Q: What surface does this 92-residue minibinder cover on protein trl from Helicobacter pylori?

Target: MSGCASSSPTGTLITMVTMPVSGNDAQYSKEGRASCWSVFSLVAAGNCSVEKAAKSGGVTKIKMVSRETNNFLGIVGKYTTIVQGD

Starting binder: SPSAEELKKAANKFVDAIADFMYEEAEKMDKDPEELEDDKKSIDNIVIAIKILIDIIVEAINNGGGGAAAALHVTIEFYDPENDFYVFAKLQ

Computed backbone of the complex, before any changes:
């Protein structure tokens, strides 16, 4: 289980992780994405809900939900919800 | 106060540098123009929210000094229905 890895001179510097949340059926015709950002755990903005992701891709039957996290120096974070289905 | 104004100036420059970095990273990551536009809106709103917090802190320093600023508790939460967009900021 090596879903997270970092290479950093002072610890984790930049991390990109995609983790499956549900489902083992990889057949789907549509994908939707929605993202939100944060700074210092102080401020956050955007819409990374499953609903927004599904609407953006026209997904009406959700088969898989995944999350992608991008961390920049522990200061800035981007969080993407990925919805796959039909 | 000159020290409050110097703090405000330095804080705003730091926020602008963070925003520039976030813009550059979004442009590298987002292949879909619609995703990039959404990310830019998120970044813009983060900058606005942080600068509002900076203004509140500076006003507290000018009116009550550093002790008043250290006692601040501020929460900003709003939803923009036109863009289906949330903003959250919290100072403790």
């Amino acid at each position: 289980m090596s879903g997270c890895a970092s290479s950093s001179p002072t610890g984790t510097l930049i991390t990109m992780v995609t983790m499956p949340v549900s489902g083992n059926d990889a057949q789907y015709s549509k994908e939707g994405r929605a993202s939100c950002w944060s700074v210092f755990s102080l401020v956050a903005a955007g819409n990374c809900s499953v609903e927004k992701a599904a609407k953006s891709g026209g997904v009406t039957k959700i088969k898989m939900v995944s999350r992608e996290t991008n961390n920049f120096l522990g200061i800035v974070g981007k969080y993407t919800t990925i919805v796959q289905g039909d | 106060s000159p020290s409050a104004e110097e703090l405000k100036k330095a804080a705003n420059k730091f926020v602008d540098a963070i925003a520039d970095f976030m813009y550059e990273e979004a442009e590298k990551m987002d292949k879909d123009p619609e995703e990039l536009e959404d990310d830019k809106k998120s970044i813009d709103n983060i900058v606005i929210a942080i600068k509002i917090l900076i203004d509140i802190i500076v006003e507290a320093i000018n009116n009550g000094g550093g002790g008043a600023a250290a006692a601040l508790h501020v929460t900003i939460e709003f939803y923009d229905p036109e863009n289906d967009f949330y903003v959250f900021a919290k100072l403790q």

A: It covers a strand edge, Leu42 to Gly46, and a hydrophobic face around Trp37, Val39, Val43 and Phe72, bordered by Arg33 and Lys78. The binder's second strand pairs with the edge, and two helices lie across the face. All structures and outcomes here are computed rather than measured, so they may be mistaken.

Q: With the start as the current lead, how does Ala26→Val + Ser42→Thr + Asn45→Ala fare?

A: Binder Ala26 and Ser42 rest against target Trp37; Ser42 also meets target Ala45, which Asn45 grazes. The variant scores below the lead. Val26 and Thr42 keep the same partners, while position 45 loses touch. Beta-branched side chains may suit these helices poorly.

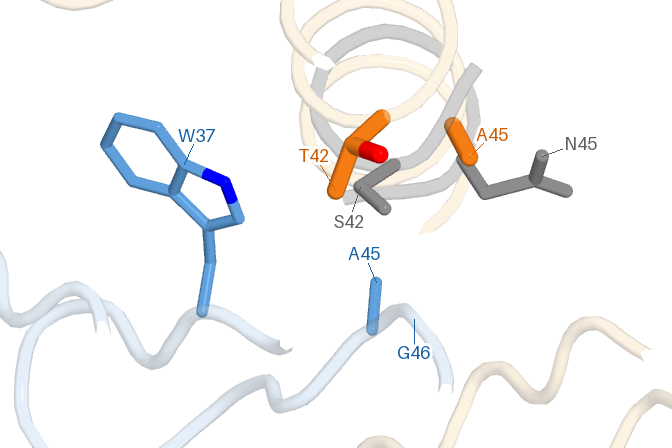
Ser42→Thr + Asn45→Ala, with old side chains gray, new ones orange, and target Trp37, Ala45 and Gly46 blue. In every panel, a dashed line is a polar contact in that particular model; a bond that most other predictions lack is treated as absent in the text.

Q: What about Glu25→Gln + Ile50→Leu?

A: Glu25 lies against target Phe72, and Ile50 against Val39 and Val43. The predicted effect is neutral, so the lead stays. Both replacements keep those contacts, as their similar sizes would suggest.

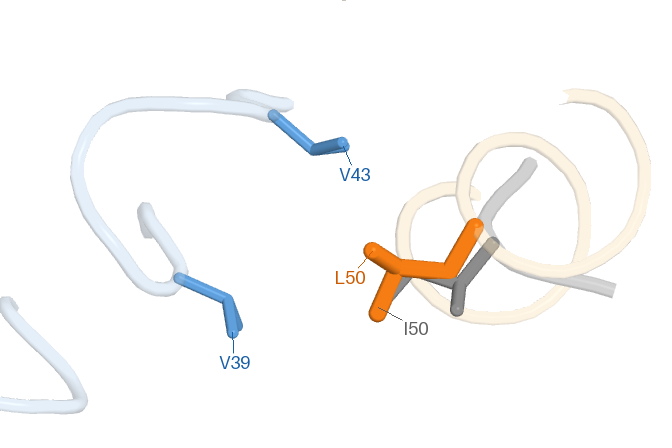
Ile50→Leu beside target Val39 and Val43.

Q: And Val87→Trp + Ala89→Leu, on the pairing strand?

A: Val87 brushes target Ala44 and Ala45, and Ala89 sits on Val43. This scores far below the lead. Trp87 covers target Val43 through Ala45 and Leu89 adds Leu42, but binder Asp84 loses a hydrogen bond to target Asn47. The bulk probably disturbs the fit along the edge.

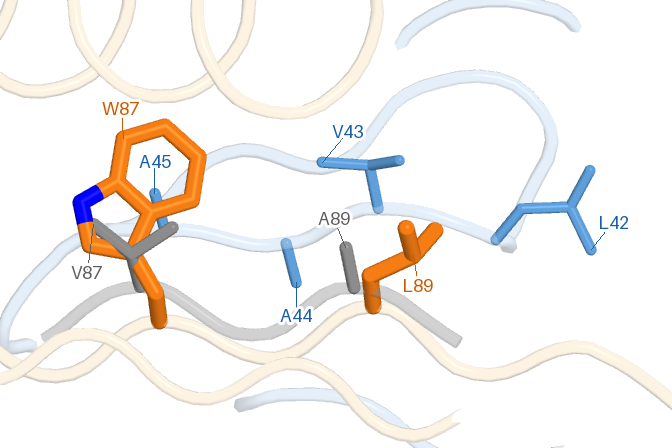
Val87→Trp + Ala89→Leu along target Leu42 to Ala45.

Q: What does Asp39→Tyr + Phe85→Lys do?

A: Asp39, in the second helix, hydrogen-bonds to target Trp37 and forms a salt bridge with Lys78. On the strand, Phe85 covers target Ala45 and Gly46. The predicted effect is strongly negative. No reliable binding arrangement emerges, so new contacts are unknown. Losing the polar links, putting charge on a nonpolar patch, or both could be responsible.

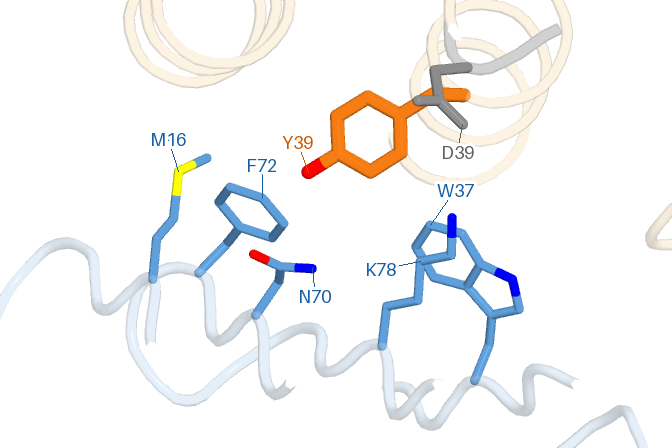
Asp39→Tyr near target Trp37 and Lys78, with the old binder laid onto the new pose.

Q: How about Met29→Trp + Lys90→Ile?

A: Met29, ending the first helix, touches target Trp37, Phe72 and Lys78, while Lys90 pairs with Leu42 through its backbone. The variant scores below the lead. Ile90 keeps that bond, but Trp29 leaves methionine's partners for target Met16, which may explain the drop.

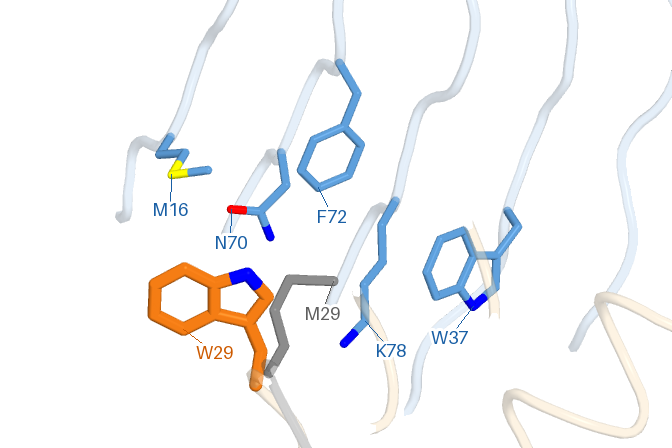
Met29→Trp among target Met16, Trp37, Phe72 and Lys78.

Q: And Met29→Thr + Val87→Phe?

A: Met29 spans that same patch, and Val87 skims the target's edge. Here the predicted effect is negative. Thr29 hydrogen-bonds to target Lys78 but gives up the aromatic rings, and Phe87 still only skims. The new bond seemingly cannot replace the lost packing.

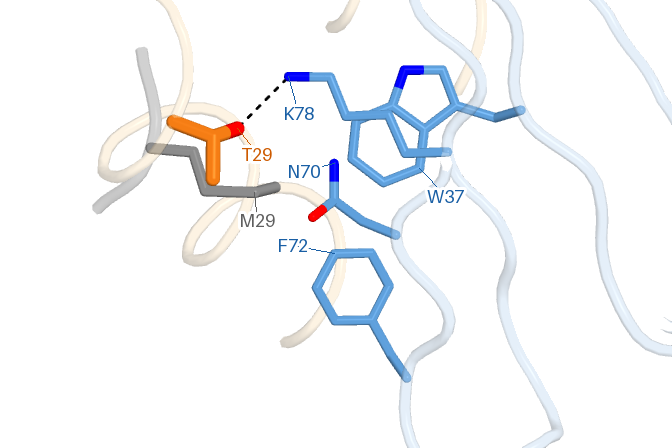
Met29→Thr near target Trp37, Phe72 and Lys78.

Q: What happens with Met22→Ile + Phe85→Ile?

A: Met22, in the first helix, reaches target Trp37, Val39 and Val76; Phe85 lies over Ala45 and Gly46. This scores above the start and becomes the current lead. Ile22 loses Val39, Ile85 keeps both partners, and binder Asp84 gains a salt bridge to target Lys52. A smaller, strand-favoring residue at 85 may seat the edge better, though neither mutation is isolated.

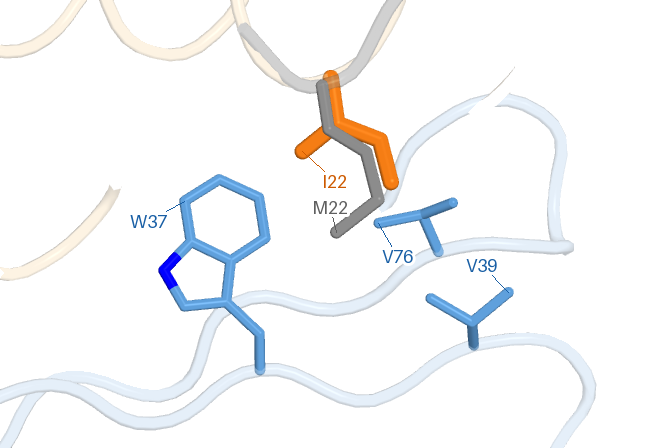
Met22→Ile beside target Trp37, Val39 and Val76.

Q: From there, what about Ile46→Leu + Phe88→Tyr?

A: Ile46, in the second helix, contacts target Trp37, Val39, Val43 and Ala45, and Phe88 shares a backbone hydrogen bond with Ala44. The variant scores level with the lead and is set aside. Leu46 trades Trp37 for Ala44, perhaps an even exchange, and Tyr88 keeps the backbone bond.

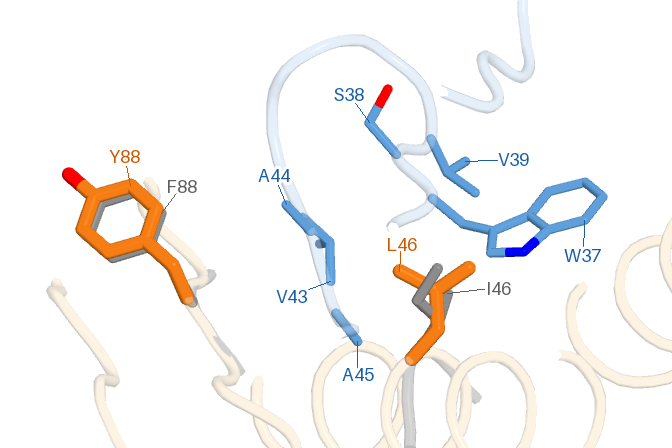
Ile46→Leu + Phe88→Tyr with target Trp37, Val39, Val43 and Ala44.

Q: How does Glu25→Gln + Asp30→Glu compare?

A: Glu25 leans on target Phe72, and the loop residue Asp30 pairs with the charge of Lys78. It scores below the lead. Both contacts survive, but binder Glu35 loses its salt bridges to target Arg33 and Lys78. The longer side chain at 30 may unsettle this charged cluster.

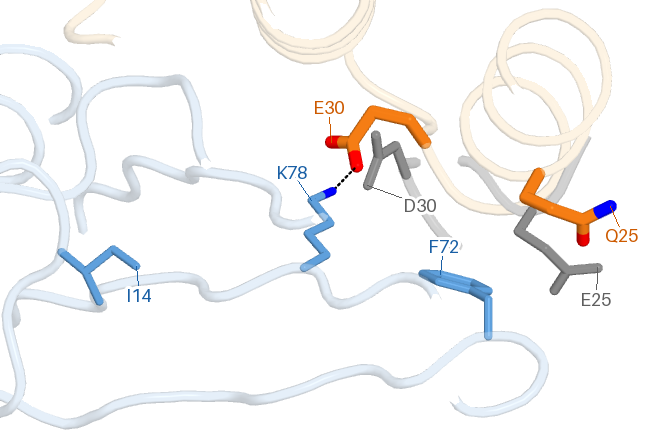
Glu25→Gln + Asp30→Glu near target Phe72 and Lys78.

Q: And Ile22→Met + Phe88→Tyr?

A: Ile22 touches target Trp37 and Val76, and Phe88 pairs with Ala44. The predicted effect is positive, making this the current lead. Met22 regains target Val39, binder Met29 returns to Trp37, and Tyr88 preserves the pairing. Methionine's reach plausibly helps, although tyrosine may contribute. Only Ile85 and Tyr88 now differ from the start.

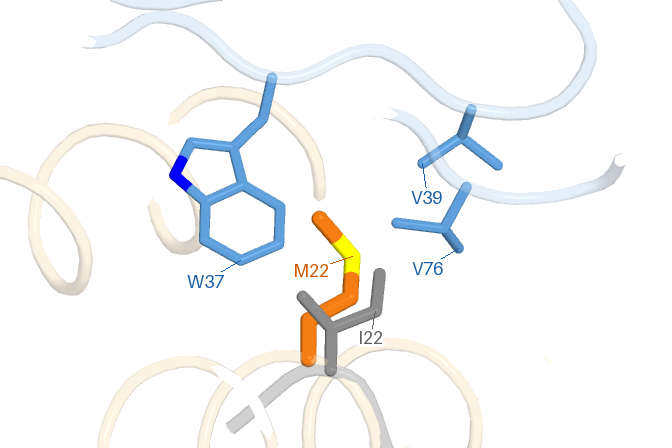
Ile22→Met with target Trp37, Val39 and Val76.

Q: What comes of Ser42→Leu + Ala49→Glu?

A: In this lead, both helix residues make only glancing contact, Ser42 around target Trp37, Ala45 and Gly46, and Ala49 at Val43. The pair scores far below the lead. Binder Leu42 presses on those three residues, binder Ile85 loses Ala45, and Glu49 remains peripheral. Leucine may crowd a tight space, and a charge near valine may add to the cost.

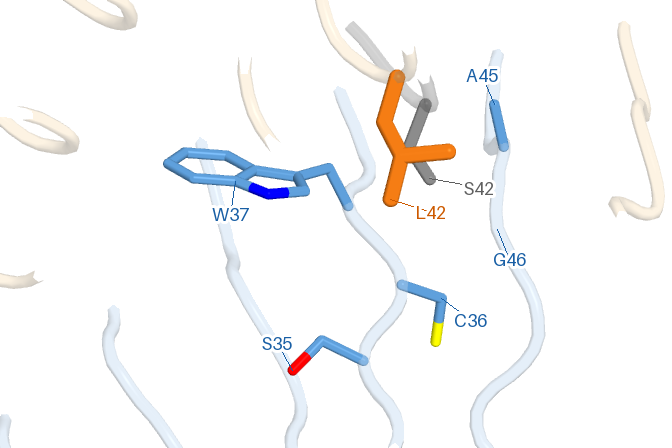
Ser42→Leu beside target Trp37, Ala45 and Gly46.

Q: What about Glu25→Gln + Asp38→Gln + Ile50→Leu?

A: Glu25 meets target Phe72, Asp38 grazes Lys52, and Ile50 covers Val39 and Val43. The variant scores slightly above the lead and replaces it. The glutamines keep those contacts, Leu50 retains Val43, and binder Asp84 now nestles against target Lys52. The mutations at 25 and 50 are neutral together in the starting design, which hints at Gln38, but the contacts offer no clear explanation.

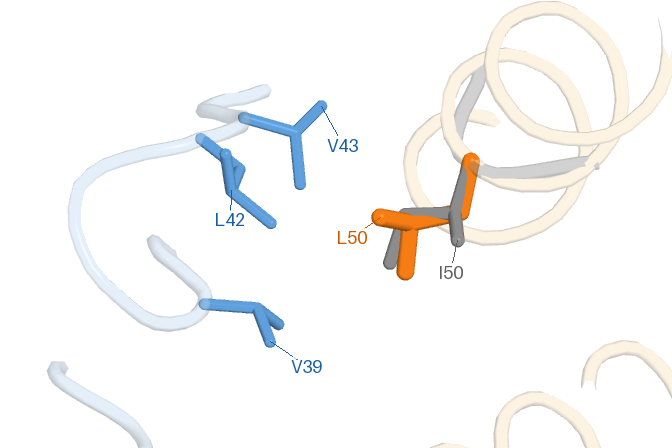
Ile50→Leu near target Val39, Leu42 and Val43.

Q: How does Ala26→Trp + Ile85→Ser + Tyr86→Val fare?

A: Ala26 abuts target Trp37 and Ile85 covers Ala45 and Gly46. Tyr86 bonds to the backbone of target Gly46 and rests on Asn47. The predicted effect is large and negative, and the complex is too uncertain to assign contacts. Crowding at Trp37 and lost packing along the strand are both plausible causes.

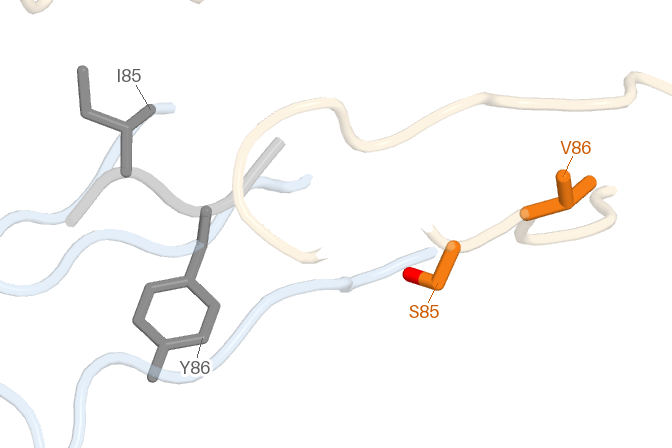
Ile85→Ser + Tyr86→Val, with the old binder laid onto the new pose and no target residue close enough to draw.

Q: And Met22→Trp + Met29→Trp + Asp39→Gly?

A: All three original residues touch target Trp37, with Asp39 also bridging to Lys78. This scores below the lead. Trp29 spreads widely over the target, including Trp37, Phe72 and Lys78, but Trp22 leaves Trp37 for Phe40, and Gly39 makes neither of aspartate's polar links. The added aromatic surface apparently fails to offset those losses, and glycine may also loosen the helix.

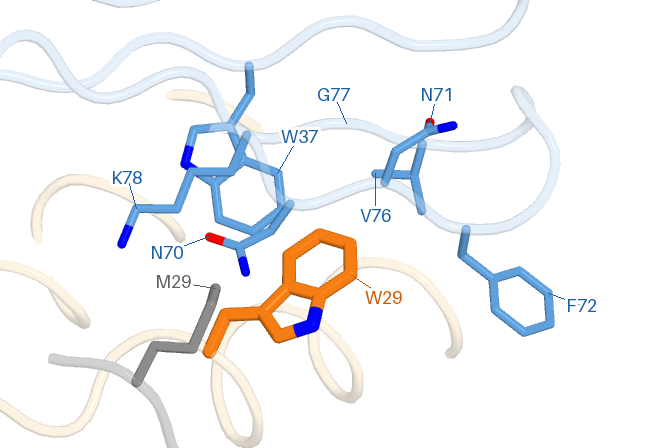
Met29→Trp among target Trp37, Asn70, Phe72, Val76 and Lys78.

Q: What does Glu35→Val + Asn45→Ala + Leu72→Ala do?

A: Glu35 forms a salt bridge with target Arg33, Asn45 brushes target Ala45, and the binder's loop residue Leu72 has no lasting partner. The predicted effect is negligible, and the lead stays. Val35 only skims Arg33, and the alanines add no contact, suggesting that this salt bridge is dispensable.

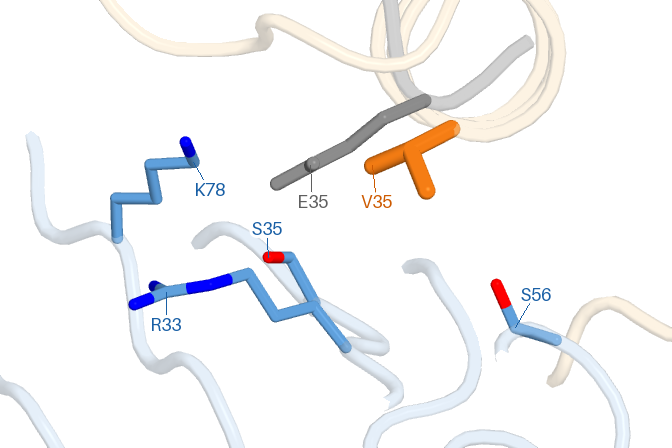
Glu35→Val near target Arg33 and Ser56.

Q: Which design comes out best overall?

A: The one carrying Glu25→Gln + Asp38→Gln + Ile50→Leu + Phe85→Ile + Phe88→Tyr. It scores far above the start, and its interface is predicted with confidence.

Its sequence: SPSAEELKKAANKFVDAIADFMYEQAEKMDKDPEELEQDKKSIDNIVIALKILIDIIVEAINNGGGGAAAALHVTIEFYDPENDIYVYAKLQ

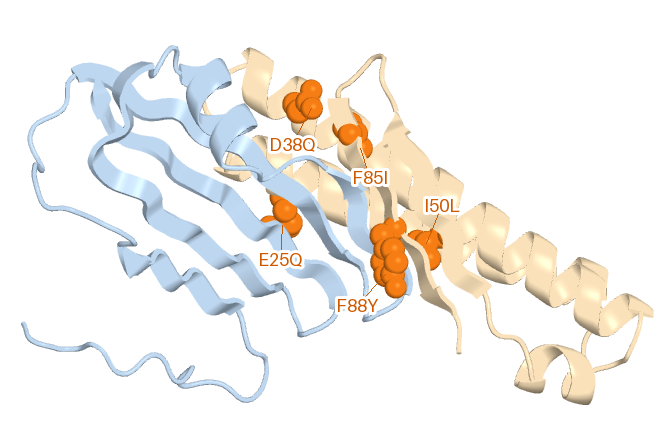
The whole final complex, target pale blue and binder pale orange, with side chains that differ from the start as orange spheres.

Q: So what does this target want from a binder?

A: The predictions favor a strand whose backbone at 86, 88 and 90 pairs with target Gly46, Ala44 and Leu42. Compact hydrophobic side chains suit 85, 87 and 89, with aspartate at 84 facing target Asn47 and Lys52.

Over the target's Trp37 face, they favor flexible methionines at binder 22 and 29, aliphatic residues at 46 and 50, and small ones at 26 and 42. Aspartates at 30 and 39 complement target Lys78, and the latter also hydrogen-bonds to Trp37.

Because the mutations come in groups, individual blame is uncertain. Still, the predictions argue against bulk at 26, 42, 87 and 89, tryptophan in place of the methionines, polar residues at 85, and removing Asp39, even when a variant gains new contacts.